Researcher: The target is a HEAT repeat domain-containing protein.

Target sequence: MIQILAFAALAFYFGRWRAAVRRRNNQTWDSLLARLRPDWSARELSDQFLWKEGVNATPDDAWQRMEGPRGLWVMYQNSRVMLEMADFAARHDAGVDRLVIETLRSDAMQIRVCVLMALGQYGFTKASEGVRVNAFRAAALYAGMAARLTALLQDHAAGILPDFVAAM

Starting minibinder: NDDDSDEEYNKQLHALIKEAIGYLLGMKKTGKGSPEIISMLKEMLPDLMEDANFSPEEQKAIMDAVTN

The predicted pose of the binder on its target:
């Protein structure tokens, strides 16, 4: 019994590892850029409601602008792609600052948690204020992550930066 | 090269996602999920749990709890 469970666990993790290695080995900038969803949410949130200078979006404004759960889903998906883009850049340029990569990993992790919490609150409770707060936090983290990745690309992959901005 | 960082990242991710899922399941007890939100969670949670190194047994238990 214990040997069967141990074998099943090892086979599961080996299969995951092999799939992850194949995915990373087959990546190109074009394949990563094609996975980004249209950039309405990041650009919209950045321009008027979350950008730092004198414009303060409220949680309700941000929620309406992101179109509720659709915006949560877009931020989740794009944050995953952005982290893969950062990892790809780091694999192809030893000059990429590891602290920047770790910060992007933290950004993506926090976005995932905020999105999960907001979706749970929206779907299972009547606590609309909590939904707005978590969605707003996700949007702020998302905008910051996008800005941090933009800076990384400008320093290490400037050739694809216009395509990244266009795809967002 | 980044093996130690990746292992620590995965442990942190696992702990955070497990905690968030626990909170999600607690919220589920207080209400009925809309089909749209359940559908989003059914797509999102497997990706999260796979990225966070959840075992197949944990993944099945969590998916069953979300969809029951």
């Amino acid at each position: 019994m214990i040997q069967i469970l141990a074998f099943a666990a090892l086979a599961f993790y080996f299969g995951r590892w092999r799939a992850a290695v194949r995915r990373r080995n087959n990546q190109t900038w074009d394949s990563l850029l094609a996975r980004l969803r249209p950039d309405w949410s990041a650009r919209e949130l950045s321009d008027q409601f979350l950008w730092k200078e004198g414009v303060n979006a409220t949680p309700d404004d941000a929620w309406q602008r992101m179109e509720g759960p659709r915006g949560l889903w877009v931020m989740y998906q794009n944050s995953r792609v952005m982290l893969e883009m950062a990892d790809f850049a780091a694999r192809h340029d030893a000059g990429v600052d590891r602290l920047v990569i770790e910060t992007l990993r933290s950004d993506a992790m926090q976005i995932r948690v905020c999105v999960l919490m907001a979706l749970g609150q929206y779907g299972f409770t009547k606590a609309s204020e909590g939904v707005r707060v978590n969605a707003f936090r996700a949007a702020a983290l998302y905008a910051g992550m996008a800005a941090r990745l933009t800076a990384l690309l400008q320093d290490h992959a400037a050739g694809i930066l216009p395509d990244f901005v266009a795809a967002m | 090269n980044d093996d130690d960082s990746d292992e620590e990242y995965n442990k942190q991710l696992h702990a955070l996602i497990k905690e968030a899922i626990g909170y999600l399941l607690g919220m589920k007890k207080t209400g009925k999920g809309s089909p749209e939100i359940i559908s989003m969670l059914k797509e999102m949670l497997p990706d999260l749990m796979e990225d966070a190194n959840f075992s197949p047994e944990e993944q099945k238990a969590i998916m069953d709890a979300v969809t029951n």

Modeller: All structures and outcomes here come from prediction rather than measurement, and real binding may differ.

Researcher: Take L41V+D51E. Binder Leu41, in helix 2, touches target Leu119 and Phe124, while Asp51, in the following loop, forms salt bridges with target Arg80 and Arg112. What happens?

Modeller: The pair is predicted to be tolerated, without gain, so the starting sequence remains the working design. Val41 contacts target Leu116 and Leu119, and Glu51 keeps the Arg112 bridge and reaches Met109. Both replacements preserve the original chemistry, which may explain the tie.

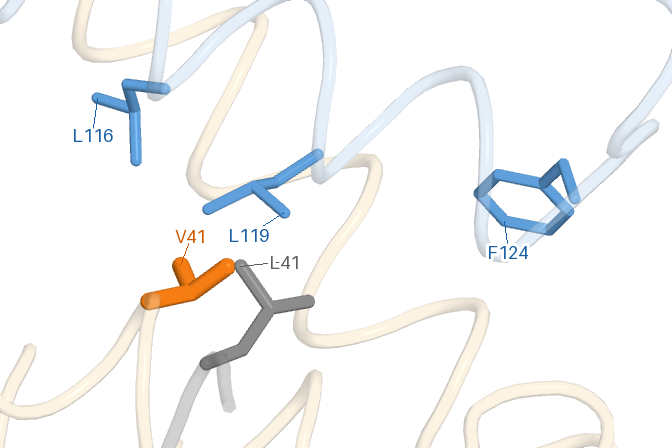
L41V beside target Leu116, Leu119 and Phe124, with the old side chain gray, the new one orange and target residues blue. Throughout, dashed lines are the polar contacts of just the one model drawn; the description keeps to bonds found in a majority of the models.

Researcher: What about L24V? Binder Leu24, in helix 1, rests against target Phe124.

Modeller: The prediction is essentially unchanged, and the replacement is not kept. Val24 loses steady contact with the target, but contacts gained elsewhere, including binder Leu41 with target Leu116, may compensate.

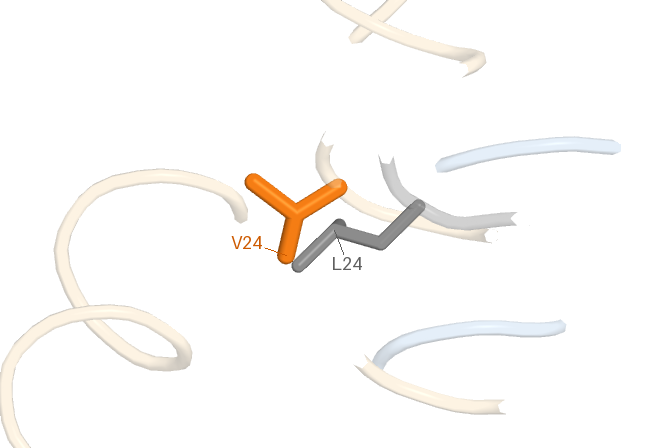
L24V, with no target residue close enough to draw.

Researcher: And P56T? Binder Pro56, in helix 3, has no consistent contact with the target.

Modeller: It comes out level, so Pro56 stays. Thr56 also makes no lasting contact, probably leaving it little influence on the interface.

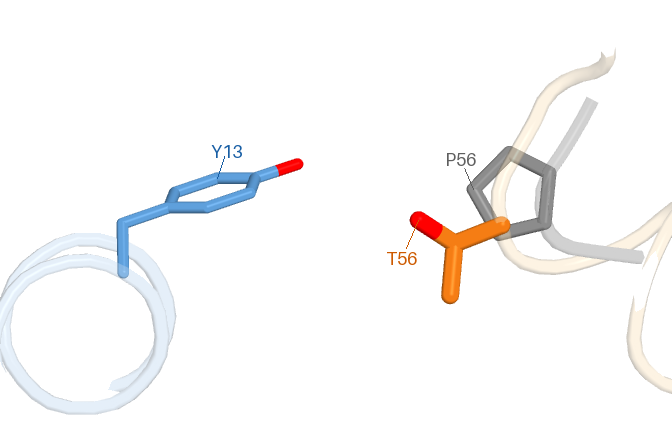
P56T, shown with target Tyr13.

Researcher: How does D51P fare, replacing the binder aspartate that pairs with target Arg80 and Arg112?

Modeller: Predicted binding is much stronger, and this becomes the working design. Pro51 gives up the salt bridges and lies against target Met109. The binder repositions, with its Asp47 now hydrogen-bonding to target Tyr76. Glu51 also reached Met109 without an overall gain, so proline's rigid backbone may matter more, by holding the end of helix 2 in a useful shape.

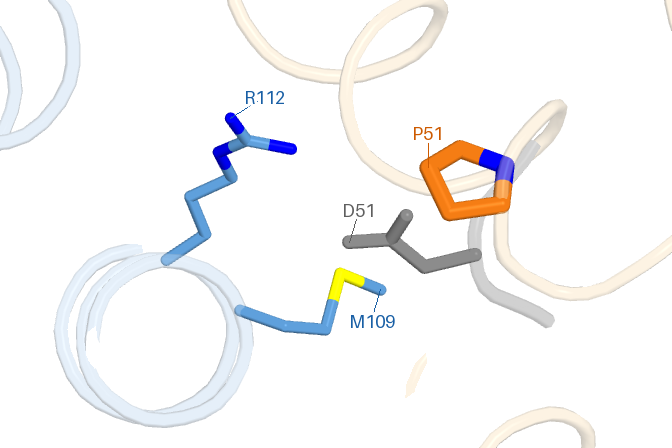
D51P with target Met109 and Arg112, the old binder overlaid on the new pose.

Researcher: In this working design, binder Pro56 touches target Tyr13. What does P56E do?

Modeller: The calculation has no real preference, and the replacement is dropped. Glu56 loses the Tyr13 contact, which apparently contributes little.

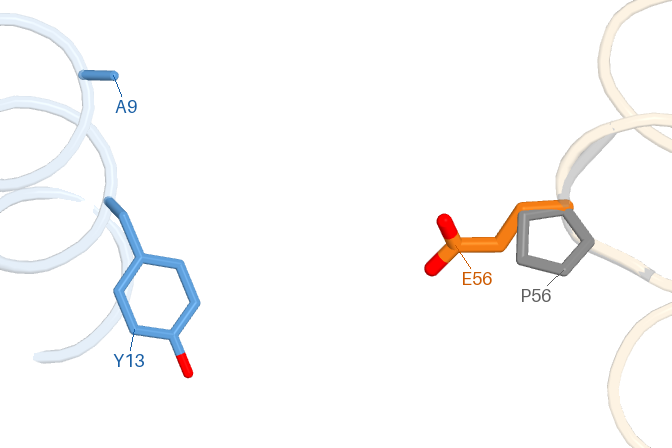
P56E, shown with target Ala9 and Tyr13.

Researcher: Consider Y23F+I38M. Binder Tyr23, in helix 1, lies against target Gly120, Gln121 and Phe124. Ile38, in helix 2, has no regular target partner.

Modeller: This design comes out ahead in the prediction and becomes the working design. Phe23 contacts target Met117, and Met38 reaches Phe124. Binder Ile17 also gains Met109, and Leu24 gains Leu116 and Phe124, although some other helix 1 contacts disappear. Removing a hydroxyl and adding a flexible nonpolar chain plausibly suit this hydrophobic surface, but neither replacement can be credited separately.

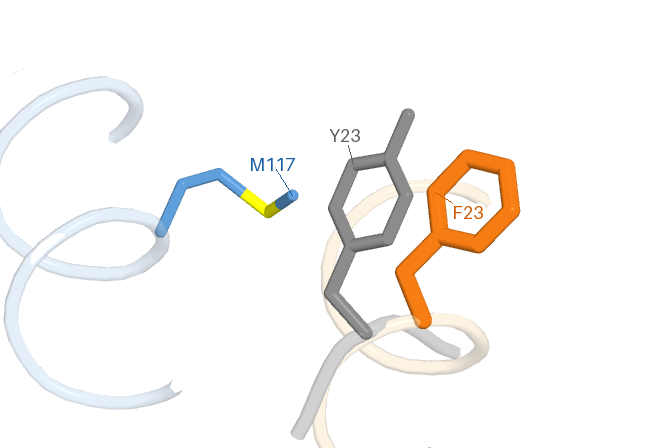
Y23F with target Met117, the old binder overlaid on the new pose.

Researcher: What does P56E do in this background, where binder Pro56 has no stable target contact?

Modeller: Here it is disfavored by the calculation and discarded. Glu56 finds no partner either, and binder Leu48 loses target Val113. The contacts do not clearly explain the decline, but a replacement tolerated in one background can evidently be costly in another.

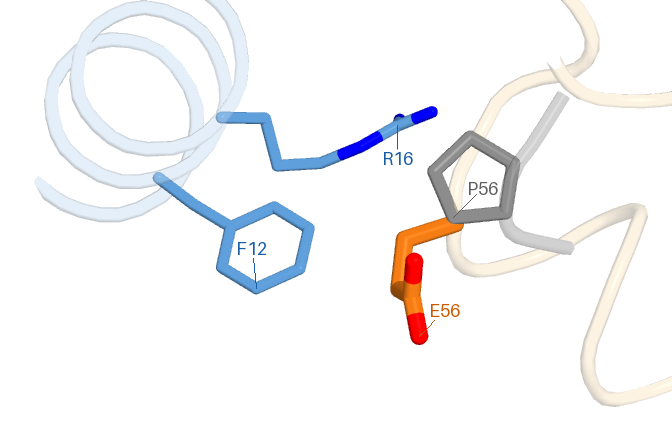
P56E, shown with target Phe12 and Arg16.

Researcher: Suppose we take P51D+P56E. Binder Pro51 sits against target Met109, while Pro56 is without a steady partner.

Modeller: That falls far behind the working design in the prediction. Asp51 forms a salt bridge with target Arg112, and Glu56 remains unengaged. Along binder helix 2, Glu43 loses its bridge to target Arg80, and Asp47 loses contact with Tyr76. The drop exceeds that of P56E alone, suggesting that Pro51 helps seat this helix.

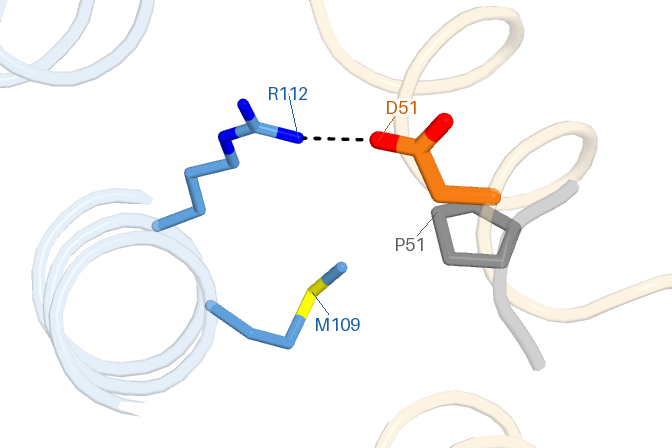
P51D beside target Met109 and Arg112.

Researcher: How about G26E+P51D? Binder Gly26, in helix 1, makes no sustained target contact, and Pro51 touches target Met109.

Modeller: Predicted binding is weaker, so neither is kept. Glu26 gains no partner. Asp51 again pairs with target Arg112, while binder Glu43 loses its bonds to Gln77 and Arg80. Removing the proline is the likelier cause, though this pair cannot establish that.

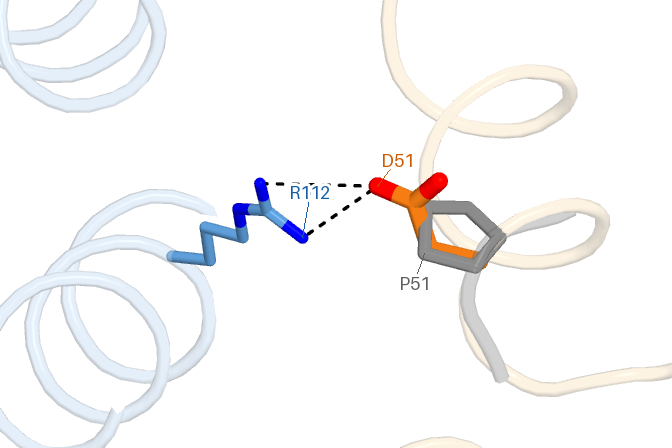
P51D with target Arg112, the old binder overlaid on the new pose.

Researcher: What is the effect of I37V+E43I, both in binder helix 2? Ile37 contacts target Tyr122 and Gly123. Glu43 leans on Trp73, hydrogen-bonds to Gln77 and forms a salt bridge with Arg80.

Modeller: The combination is predicted to be severely damaging and is dropped. Val37 retains only target Gly123, and Ile43 only Trp73. Isoleucine cannot replace glutamate's polar bonds, and valine has less reach than isoleucine, so either loss could be responsible.

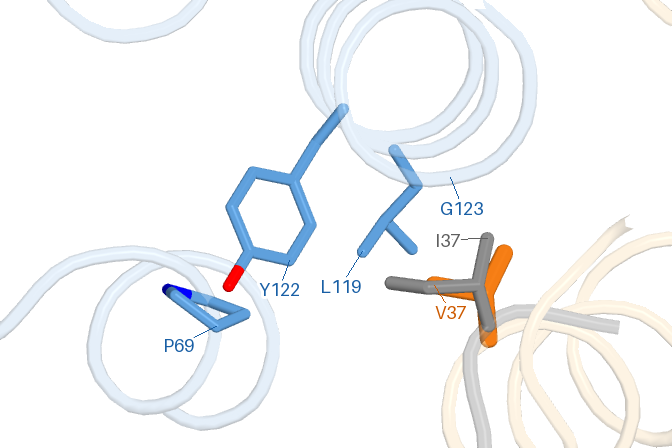
I37V among target Pro69, Leu119, Tyr122 and Gly123.

Researcher: And D2N+E50D? Neither binder Asp2, in the N-terminal loop, nor Glu50, at the end of helix 2, consistently touches the target.

Modeller: The calculation strongly disfavors this design, so it is set aside. Asn2 just grazes target Glu102, and Asp50 brushes Tyr13 and Ala20. The binder moves, its Ile17 losing target Met109 and its Leu24 losing Leu116 and Phe124. That rearrangement seems more important than either faint new contact.

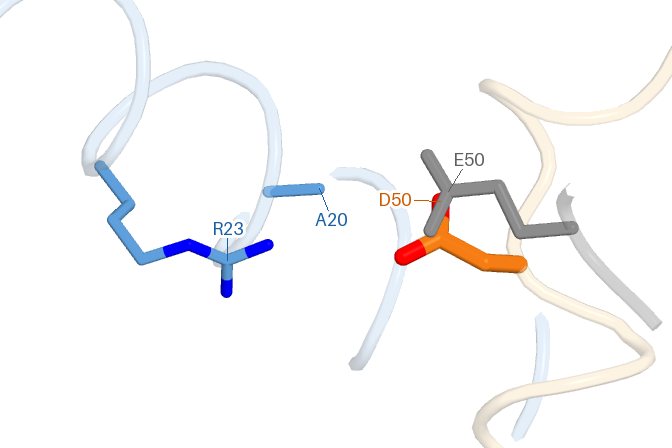
E50D with target Ala20 and Arg23, the old binder overlaid on the new pose.

Researcher: What about G26E+E50D, where both original binder residues lack steady target contacts?

Modeller: Predicted binding is much weaker, and the working design stands. Glu26 reaches target Phe124, and Asp50 forms a salt bridge with Arg16, but the binder again shifts and loses the same Ile17 and Leu24 contacts. The shared E50D is the natural suspect.

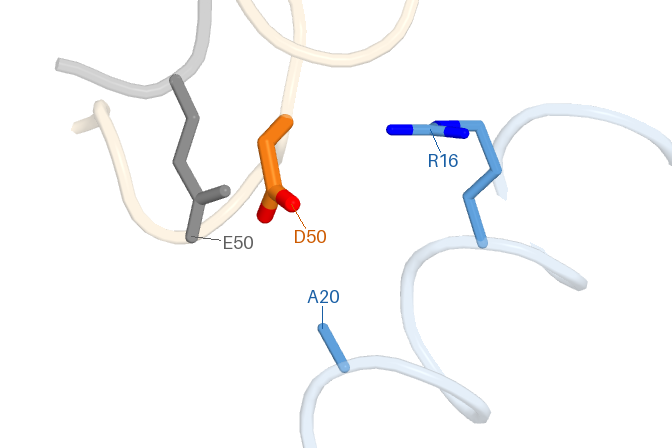
E50D with target Arg16 and Ala20, the old binder overlaid on the new pose.

Researcher: How does D2N behave alone, given that binder Asp2 has no fixed partner on the target?

Modeller: It is predicted to be neutral and is not adopted. Asn2 is equally unengaged, so this charge seems dispensable. That points further toward E50D in their earlier pairing.

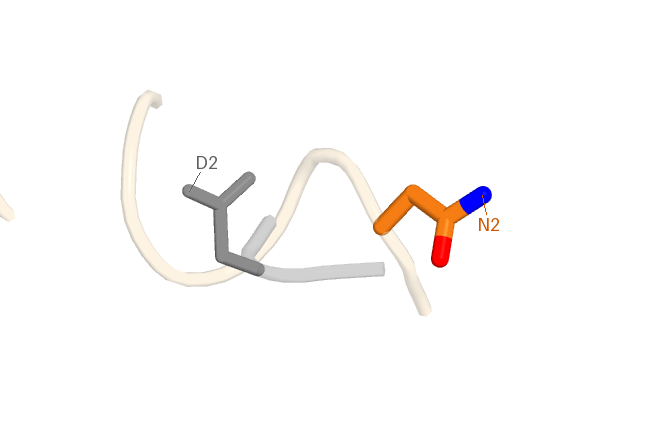
D2N, with no target residue near enough to show.

Researcher: Consider E43D+M44F. Binder Glu43 engages target Trp73, Gln77 and Arg80. Its neighbor Met44 nestles among target Trp73, Tyr76, Arg112, Val115 and Leu116.

Modeller: This comes out far behind in the prediction and is discarded. The model cannot place the binder reliably, so no new contacts can be described. Aspartate may be too short for the polar partners, or a rigid ring may not fit where methionine bends, but both explanations are conjecture.

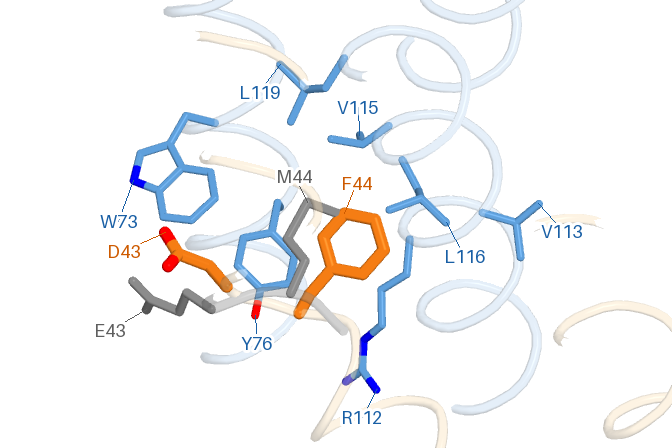
E43D+M44F overlaid on the earlier pose, with target Trp73, Tyr76, Arg112, Val113, Val115, Leu116 and Leu119.

Researcher: What does E50D do by itself? Binder Glu50 has no lasting hold on the target.

Modeller: Even alone, it is predicted to be highly damaging, so Glu50 stays. Asp50 has no steady contact either, yet the binder shifts and its Ile17 and Leu24 lose their partners again. This replacement could account for both earlier declines involving it. Direct contacts do not explain why, but aspartate favors helices less than glutamate and may disturb the end of helix 2.

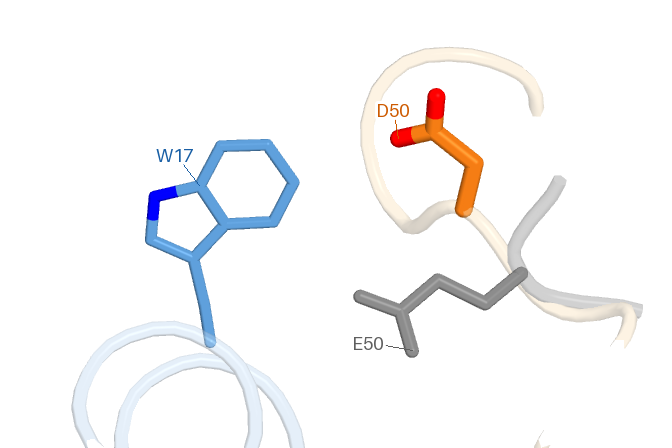
E50D with target Trp17, the old binder overlaid on the new pose.

Researcher: And P51D alone, removing the binder proline that contacts target Met109?

Modeller: Predicted binding is weaker, and the proline is retained. Asp51 restores the salt bridges to target Arg80 and Arg112, but binder Ile17, Leu24 and Met40 lose Met109, Leu116 and Leu119, respectively. The bridges apparently do not make up for the hydrophobic fit that proline supports.

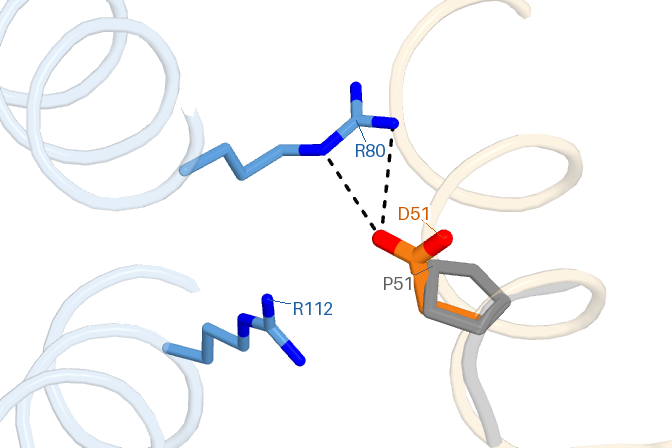
P51D with target Arg80 and Arg112, the old binder overlaid on the new pose.

Researcher: How does K32S+E43R compare? Binder Lys32, in the loop between helices 1 and 2, skims target Gly123 and Phe124. Glu43 contacts Trp73 and bonds with Gln77 and Arg80.

Modeller: The pair is heavily disfavored by the calculation and is not carried forward. Ser32 skims the same residues, while Arg43 keeps only target Trp73. Binder Ile17 and Leu24 also lose contacts. A positive charge near target Arg80 is the more plausible problem, although the replacements are not separated.

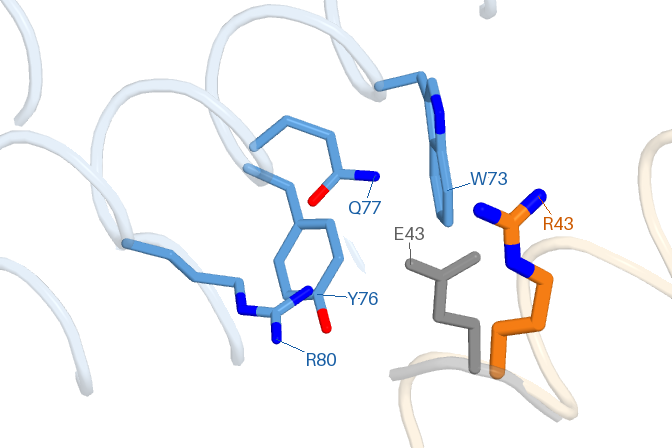
E43R beside target Trp73, Tyr76, Gln77 and Arg80.

Researcher: What about T30L+G33Y? Binder Thr30, at the end of helix 1, hydrogen-bonds to the backbone of target Phe124. Gly33, in the adjoining loop, lightly touches Gly123 and Phe124.

Modeller: The design comes out behind in the prediction and is dropped. Leu30 touches target Phe124 but loses the hydrogen bond. Tyr33 lies against Gly120 and Gly123 and bonds to the Gly120 backbone. Meanwhile, binder Met27 loses Met117 and Gly120, and Leu24 loses Phe124. The added bulk may displace existing contacts, though either replacement could be the cause.

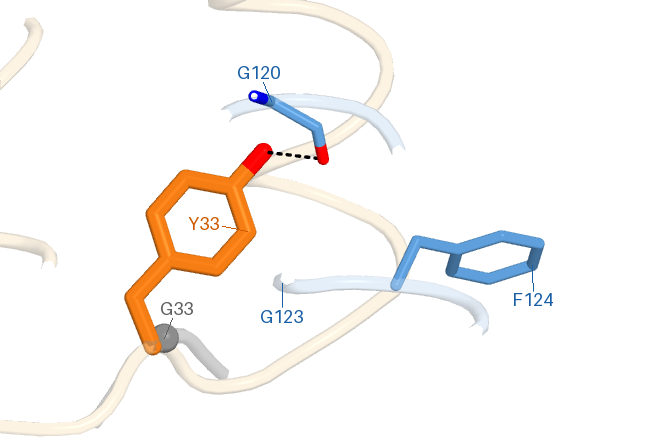
G33Y beside target Gly120, Gly123 and Phe124.

Researcher: Which design is best overall?

Modeller: The one carrying Y23F+I38M+D51P. It is far ahead of the start in the prediction, and its interface is modelled with confidence.

Final sequence: NDDDSDEEYNKQLHALIKEAIGFLLGMKKTGKGSPEIMSMLKEMLPDLMEPANFSPEEQKAIMDAVTN

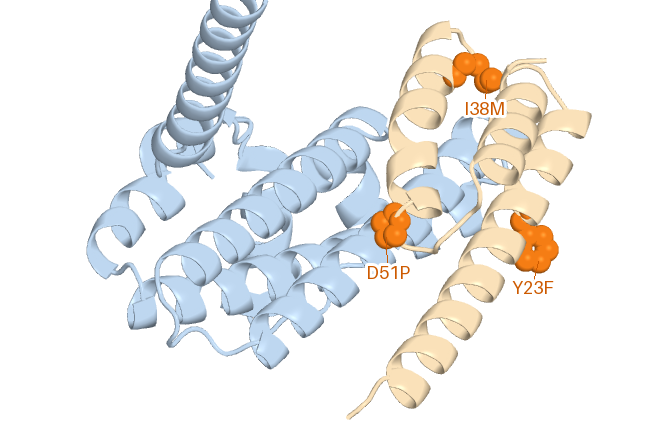
The final complex, with the target pale blue, the binder pale orange and the side chains that differ from the start as orange spheres.

Researcher: What does this target want from a binder?

Modeller: The predictions favor nonpolar side chains along the target helix running from Met109 to Phe124. Binder Ile17 and Pro51 meet Met109, Phe23 and Met27 meet Met117, and Leu24, Met27, Met38 and Leu41 gather around Phe124. Binder Met44 and Leu48 cover the area around target Leu116, and Ile37 reaches Tyr122. Valine at binder position 24 or 41 is tolerated, but that is seen only in the starting background.

Beside this surface, the favored design has acidic Glu43 and Asp47 facing target Arg80 and bonding to Gln77 and Tyr76, while binder Thr30 bonds to the Phe124 backbone. The clearest single-residue preferences are proline at binder position 51 and glutamate at 50, probably for their effects on backbone shape.

The calculations argue against aspartate at either of those positions, even when it offers salt bridges, and against glutamate at 56 in the final background. With less certainty, because these replacements come only in pairs, they also discourage changing Glu43, shortening Ile37, putting a ring at 44, or adding bulk at 30 and 33.